Reading a nanobody interface on acylphosphatase

The surface covered by this nanobody is a helical stretch of a bacterial acylphosphatase, together with nearby strands and the start of the chain. It mixes acidic side chains, glutamines and small hydrophobic patches. Every structure and outcome here comes from prediction, and none from laboratory measurement.

Target sequence: MKTGMHCVIYGRVQGVGFRQSTQKKAQALGVGGWVRNCENGSVELVAAGEQVAVQALVDWLEQGPLLAEVTQLEINPLTHFESFETFKVMAD

Starting nanobody: EVQLVESGGGLVQAGGSLRLSCVASGITVRTNSLAWYRQPPGNERDWVATILRISKMYADSVKGRFTVSRDNAKNTLYLQMNSLEPEDTATYYCWDLQNKIWGQGTLVTVSS

Modelled complex:
Amino acid sequence: MKTGMHCVIYGRVQGVGFRQSTQKKAQALGVGGWVRNCENGSVELVAAGEQVAVQALVDWLEQGPLLAEVTQLEINPLTHFESFETFKVMAD
Amino acid sequence: EVQLVESGGGLVQAGGSLRLSCVASGITVRTNSLAWYRQPPGNERDWVATILRISKMYADSVKGRFTVSRDNAKNTLYLQMNSLEPEDTATYYCWDLQNKIWGQGTLVTVSS
């Protein structure tokens, strides 16, 4: 069962290795997509893959890497999403 | 040993309400991430709702009608189902995201 989710992560989440850690976690789970920093200080991502794998990634996002402090996570299921072969860190 | 046991299923008229329970042992409901899935007759298991450390998520088909919650004192996960429709007929399963364990399921039948 495949799904896609769009997430926005708030808190102390930039400059703490969040994007790179997310890529590593997504790769380990077999989840495709991308992650980027937003100008407002948040981190934004799209994740696509098997339902339980995508949910496992989202569960990890609430903690993030060691130095992150996640205060809020916006999660929106996607009705249409591309097939992603990899998980990419987007440049600023 | 981690176990999840669902209960509270049964027959209900369309428009009615039902609360499902998932009693956990070997883990604490307070700190673990847990989900509800359902399997309609002859179909694949579909995601319903998830409760994480901070956030709750719902499938579009149940948003506004279903509510997931915890009772830490009873180590129990609940699914409150309101405004039930015949399309909600399924076996409902509890899932522990960290331990990757399914419960045995509880059958909900919604008649028109």

Numbering runs sequentially along each chain, without an antibody scheme. At the start, the binder's CDR2 loop gathers around target E62, CDR1 and CDR3 reach target D59, and the framework rests against target M1, M5, Q51 and Q55. Each step makes one or two replacements in the parent, the best design so far, and is compared with it. Replacements always refer to the binder.

Step 1 pairs T50I with S55L in CDR2, and the variant ranks far worse. In the parent, binder T50 hydrogen bonds to target Q55, and binder S55 to target E62. The variant has no reliable placement on the target, so its contacts cannot be read. Losing the hydroxyls is a plausible cause, though neither replacement is isolated.

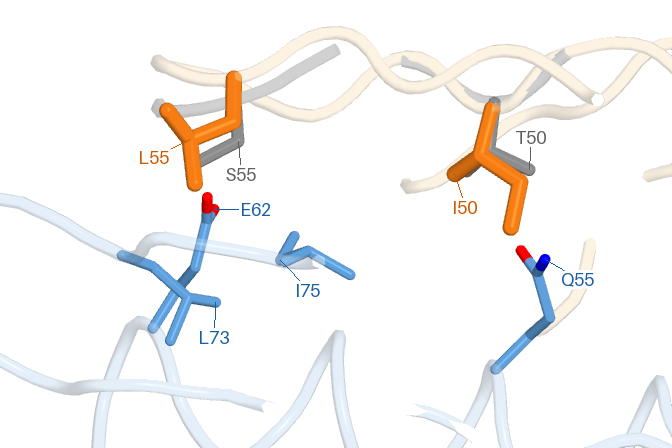
T50I and S55L, laid onto the parent's pose near target Q55 and E62, with old side chains gray, new ones orange and target residues blue. These views use one predicted model apiece and draw its polar contacts as dashes; a bond that most other predictions lack is treated as absent in the text.

Step 2, L52Q in CDR2, ranks far worse. The leucine lies against target V58, D59 and E62, whereas the glutamine variant finds no dependable binding mode. A polar amide is probably a poor partner for the valine and the carbon stems of the two acids.

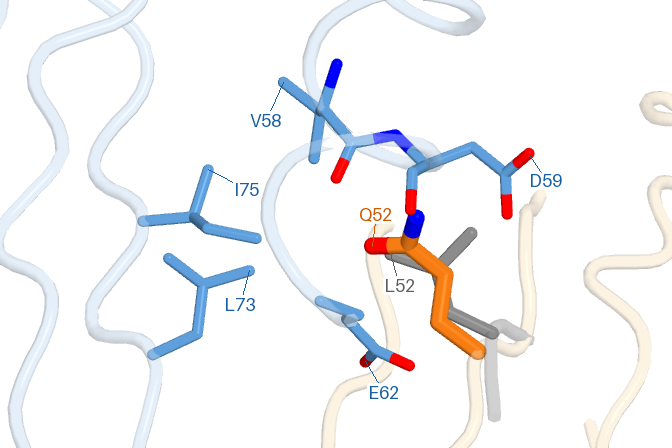
L52Q with target V58, D59 and E62.

With I54Y, also in CDR2, step 3 ranks far worse. Binder I54 leans on target E62 and hydrogen bonds to it through the backbone. Tyrosine has the same backbone atoms, yet the complex becomes uncertain, suggesting that the side chain helps seat this loop.

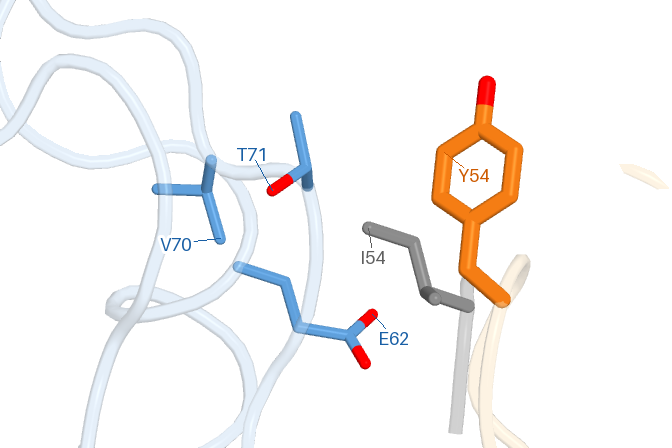
I54Y, laid onto the parent's pose near target E62, V70 and T71.

Step 4 combines L52G and I54K and ranks far worse. Both original CDR2 side chains touch target E62. Glycine removes one and loosens the backbone, while lysine puts a charge in place of the other. No clear complex emerges, and the loss cannot be divided between them.

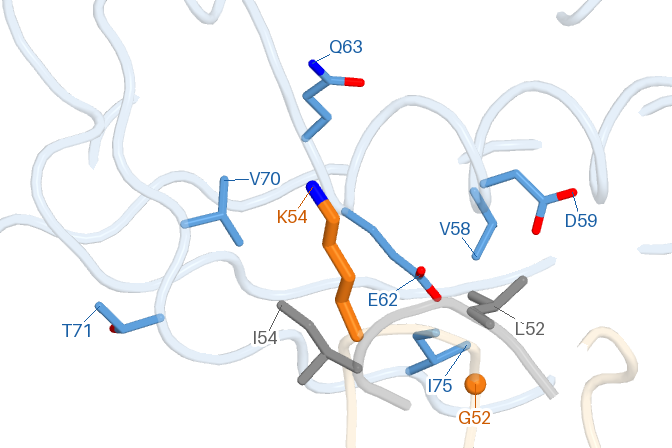
L52G and I54K with target residues including V58, D59 and E62.

T50L and L52I, in step 5, also rank far worse. The first removes the hydroxyl facing target Q55; the second keeps a hydrophobic group by target V58 but moves its branch next to the backbone. Either could explain why the variant fails to settle on the target.

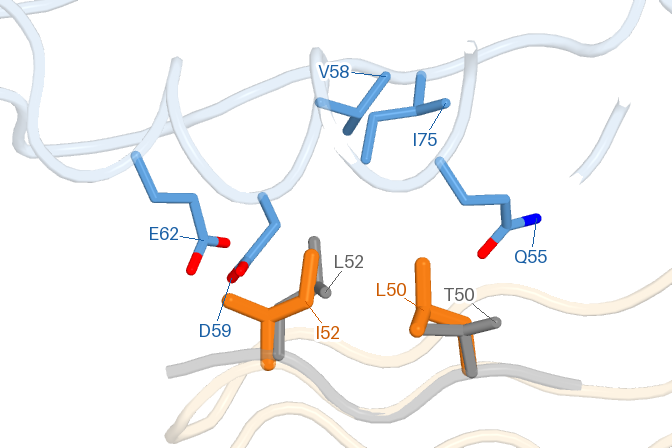
T50L and L52I, laid onto the parent's pose near target Q55, V58, D59 and E62.

Step 6 tries I54T, which ranks far worse. Threonine branches like isoleucine but is smaller and polar, and the arrangement at target E62 is no longer predicted with confidence. Since both larger and smaller residues fare badly, excess bulk cannot be the whole explanation.

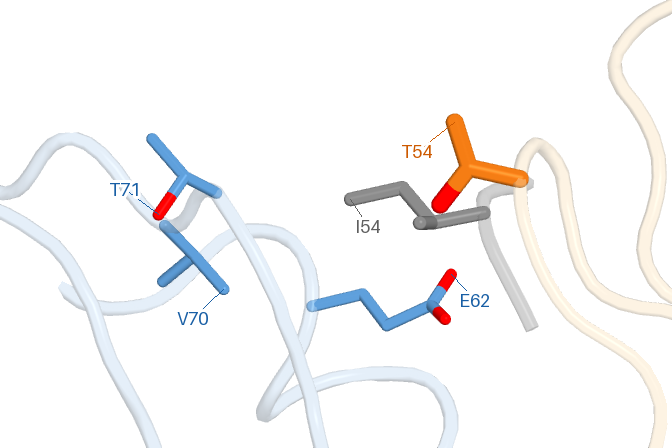
I54T, laid onto the parent's pose near target E62, V70 and T71.

In step 7, I54F ranks far worse. Phenylalanine offers target E62 a fully hydrophobic neighbour, as isoleucine does, but the docking is still unreliable. Together, the variants at this position suggest a need for isoleucine's shape as well as its nonpolar character.

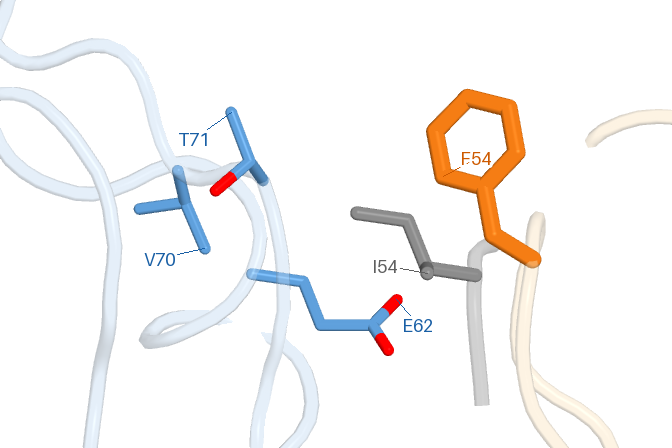
I54F, laid onto the parent's pose near target E62, V70 and T71.

Step 8 makes S33E in CDR1 and L97Y in CDR3, and the pair ranks far worse. Binder S33 hydrogen bonds to target D59, and binder L97 rests on target Q55 and D59. With no trustworthy structure for the variant, repulsion between acids and crowding by the ring both remain possible.

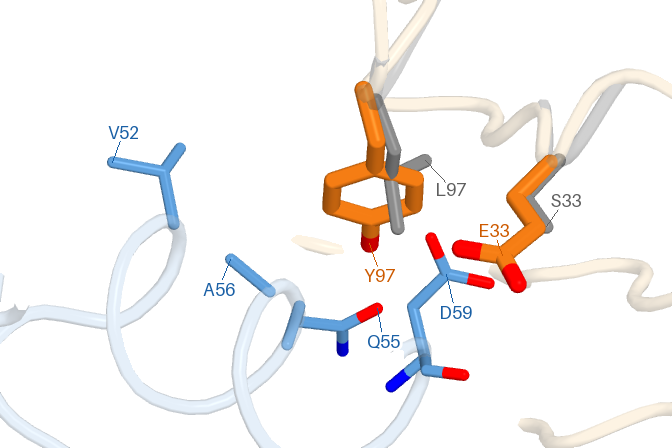
S33E and L97Y, laid onto the parent's pose near target V52, Q55, A56 and D59.

S55R, alone in step 9, ranks far worse. The CDR2 serine hydrogen bonds to target E62 through both backbone and side chain. Arginine could in principle form a salt bridge there, but no convincing complex appears. A short hydroxyl probably fits where a long charged chain does not.

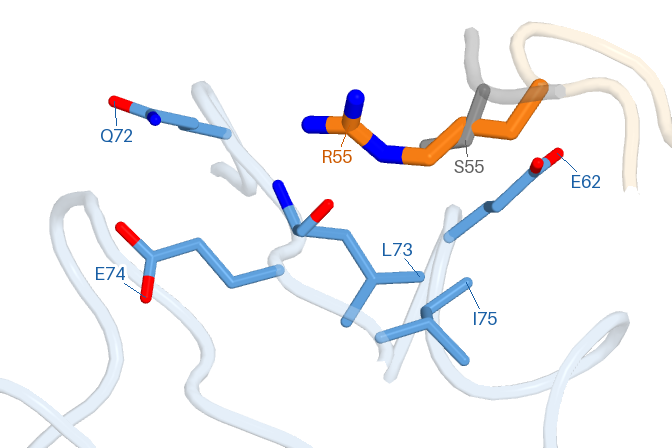
S55R with target E62, L73, E74 and I75.

For step 10, S55K is joined by Q98K in CDR3, and the result ranks far worse. The parent's residues hydrogen bond to target E62 and D59, respectively. Lysines complement those acids in charge, yet the binder's position becomes uncertain. The effect of Q98K alone is unknown.

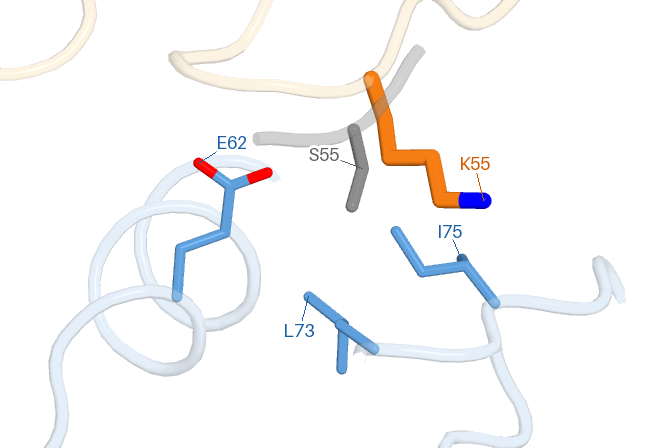
S55K with target E62, L73 and I75.

Step 11, M57I in CDR2, ranks better. The methionine touches target M5, V58 and I75; of these, the shorter, stiffer isoleucine keeps only I75. Meanwhile, framework D46 gains contact with target M1 and a hydrogen bond to target Q51, and framework W47 trades its packing against Q51 for a backbone hydrogen bond. The benefit may therefore come from how the whole binder sits. This variant becomes the parent.

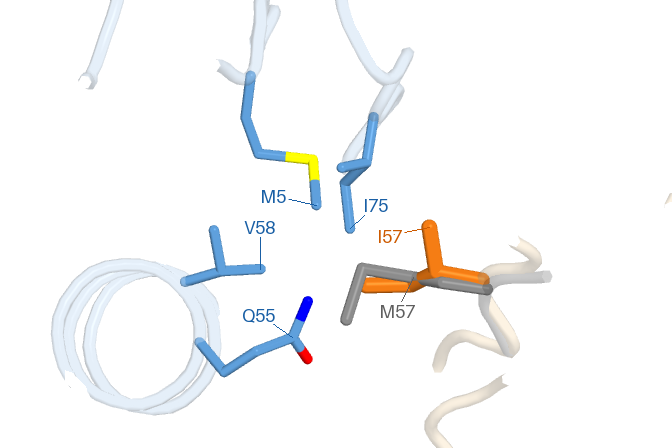
M57I with target M5, Q55, V58 and I75.

R53D, the CDR2 replacement of step 12, ranks far worse. Binder R53 hydrogen bonds to target E62 through its backbone, while its side chain reaches the backbone of E62. Aspartate cannot donate that side-chain bond and brings negative charge near an acid, which may explain why no stable placement is predicted.

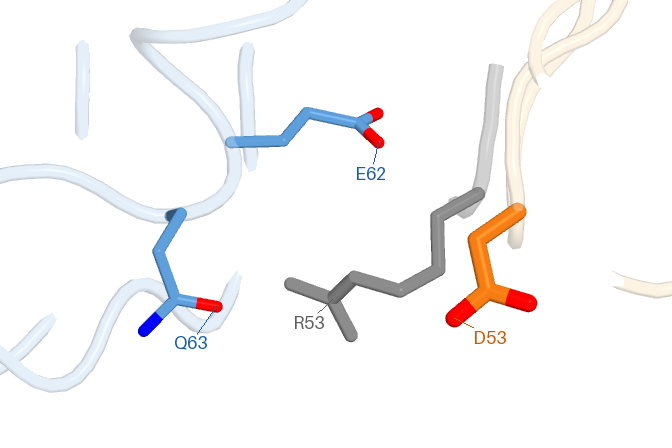
R53D, laid onto the parent's pose near target E62 and Q63.

Step 13 introduces W95L in CDR3 and ranks far worse. The tryptophan covers target V52, while the leucine variant cannot be placed with confidence. The broad ring probably fills space that leucine leaves open, and may also support the binder's own structure.

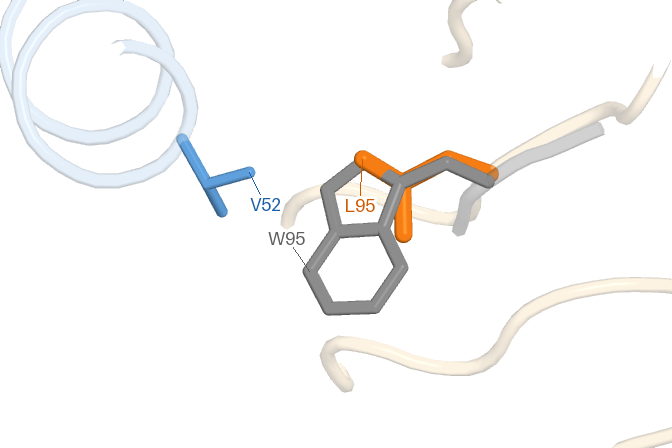
W95L with target V52.

Y58L in CDR2 and L97I in CDR3 make up step 14, which ranks better. Binder position 58 only grazes target P77, before and after. At binder position 97, isoleucine keeps the contact with target D59 and shifts from target Q55 to A56, a suitable nonpolar partner. Framework E44 also gains a hydrogen bond to the backbone of target M1. Neither replacement is tested alone, so the credit belongs to the pair, and both join M57I in the parent.

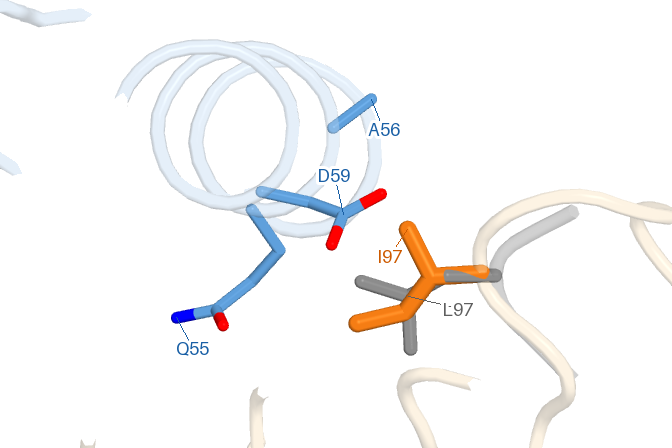
L97I with target Q55, A56 and D59.

In step 15, S55E ranks far worse. The serine's hydroxyl, bonded to target E62, gives way to an acid, and the predicted complex loses definition. Repulsion may contribute, but arginine fares badly too, so the simpler inference is that this position needs a small hydrogen bond donor.

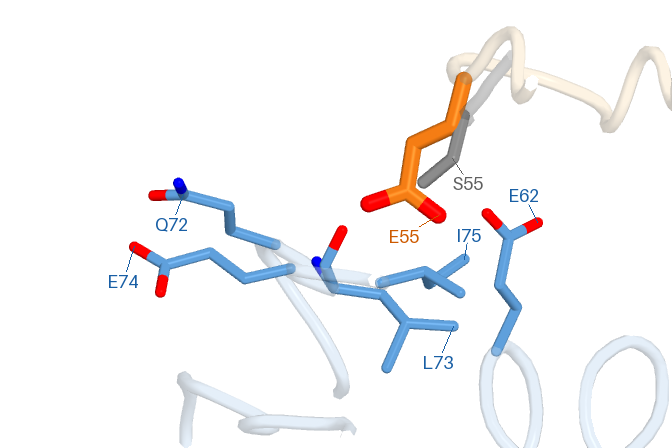
S55E, laid onto the parent's pose near target E62, L73, E74 and I75.

T28D in CDR1, step 16, ranks about the same. Neither threonine nor aspartate makes a lasting contact with the target, so the added charge probably faces solvent. The parent keeps its threonine.

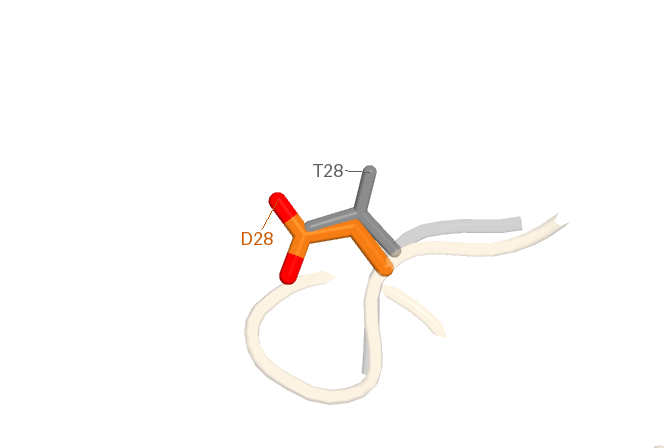
T28D, with no target residue close enough to be drawn.

Step 17 couples S55V with I97V and ranks far worse. One valine removes the CDR2 hydroxyl at target E62, and the other shortens the CDR3 side chain against target A56 and D59. The variant lacks a credible binding mode. Earlier results make the serine's loss a likely cause, but I97V is not tested separately.

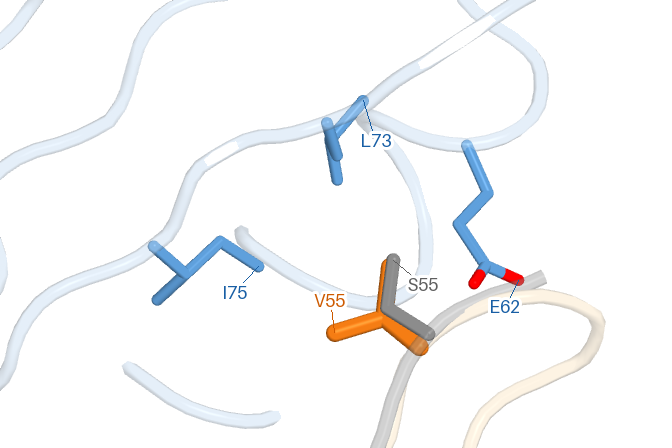
S55V with target E62, L73 and I75.

The best design overall is the one from step 14, carrying M57I, Y58L and L97I. It ranks far better than the start, and its interface is predicted with confidence.

Final nanobody: EVQLVESGGGLVQAGGSLRLSCVASGITVRTNSLAWYRQPPGNERDWVATILRISKILADSVKGRFTVSRDNAKNTLYLQMNSLEPEDTATYYCWDIQNKIWGQGTLVTVSS

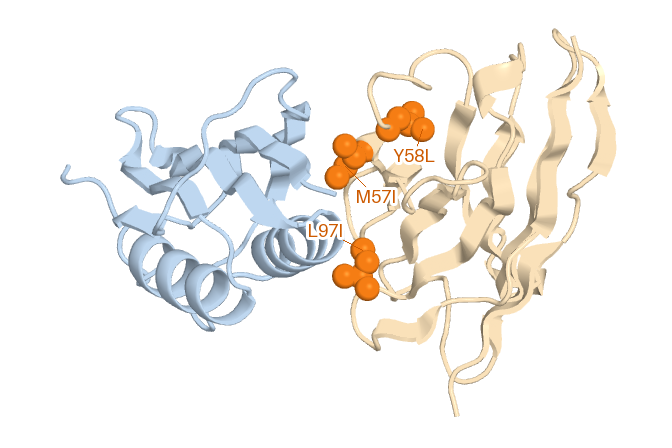
The whole final complex, with the target pale blue, the binder pale orange and side chains that differ from the start as orange spheres.

The predictions favor, above all, a closely fitted CDR2 around target E62. That means a nonpolar leucine at binder position 52, arginine's donor side chain at 53, isoleucine's shape at 54 and serine's small hydroxyl at 55. They also favor tryptophan at binder position 95 over target V52, and isoleucine at 57 against target I75 and P77. Isoleucine at binder position 97, beside target A56 and D59, is supported only together with leucine at 58.

The best model also keeps neutral hydrogen bonding groups at binder S33 and Q98 for target D59, and at binder T50 for target Q55, although these are only changed in pairs. Framework E44, D46 and W47 extend the interface over target M1 and Q51. The predictions argue against acids at binder positions 53 and 55, aromatic rings at 54, polar residues at 52 or 54, and trading the serine at 55 for a long positive side chain merely because the nearby target residue is acidic.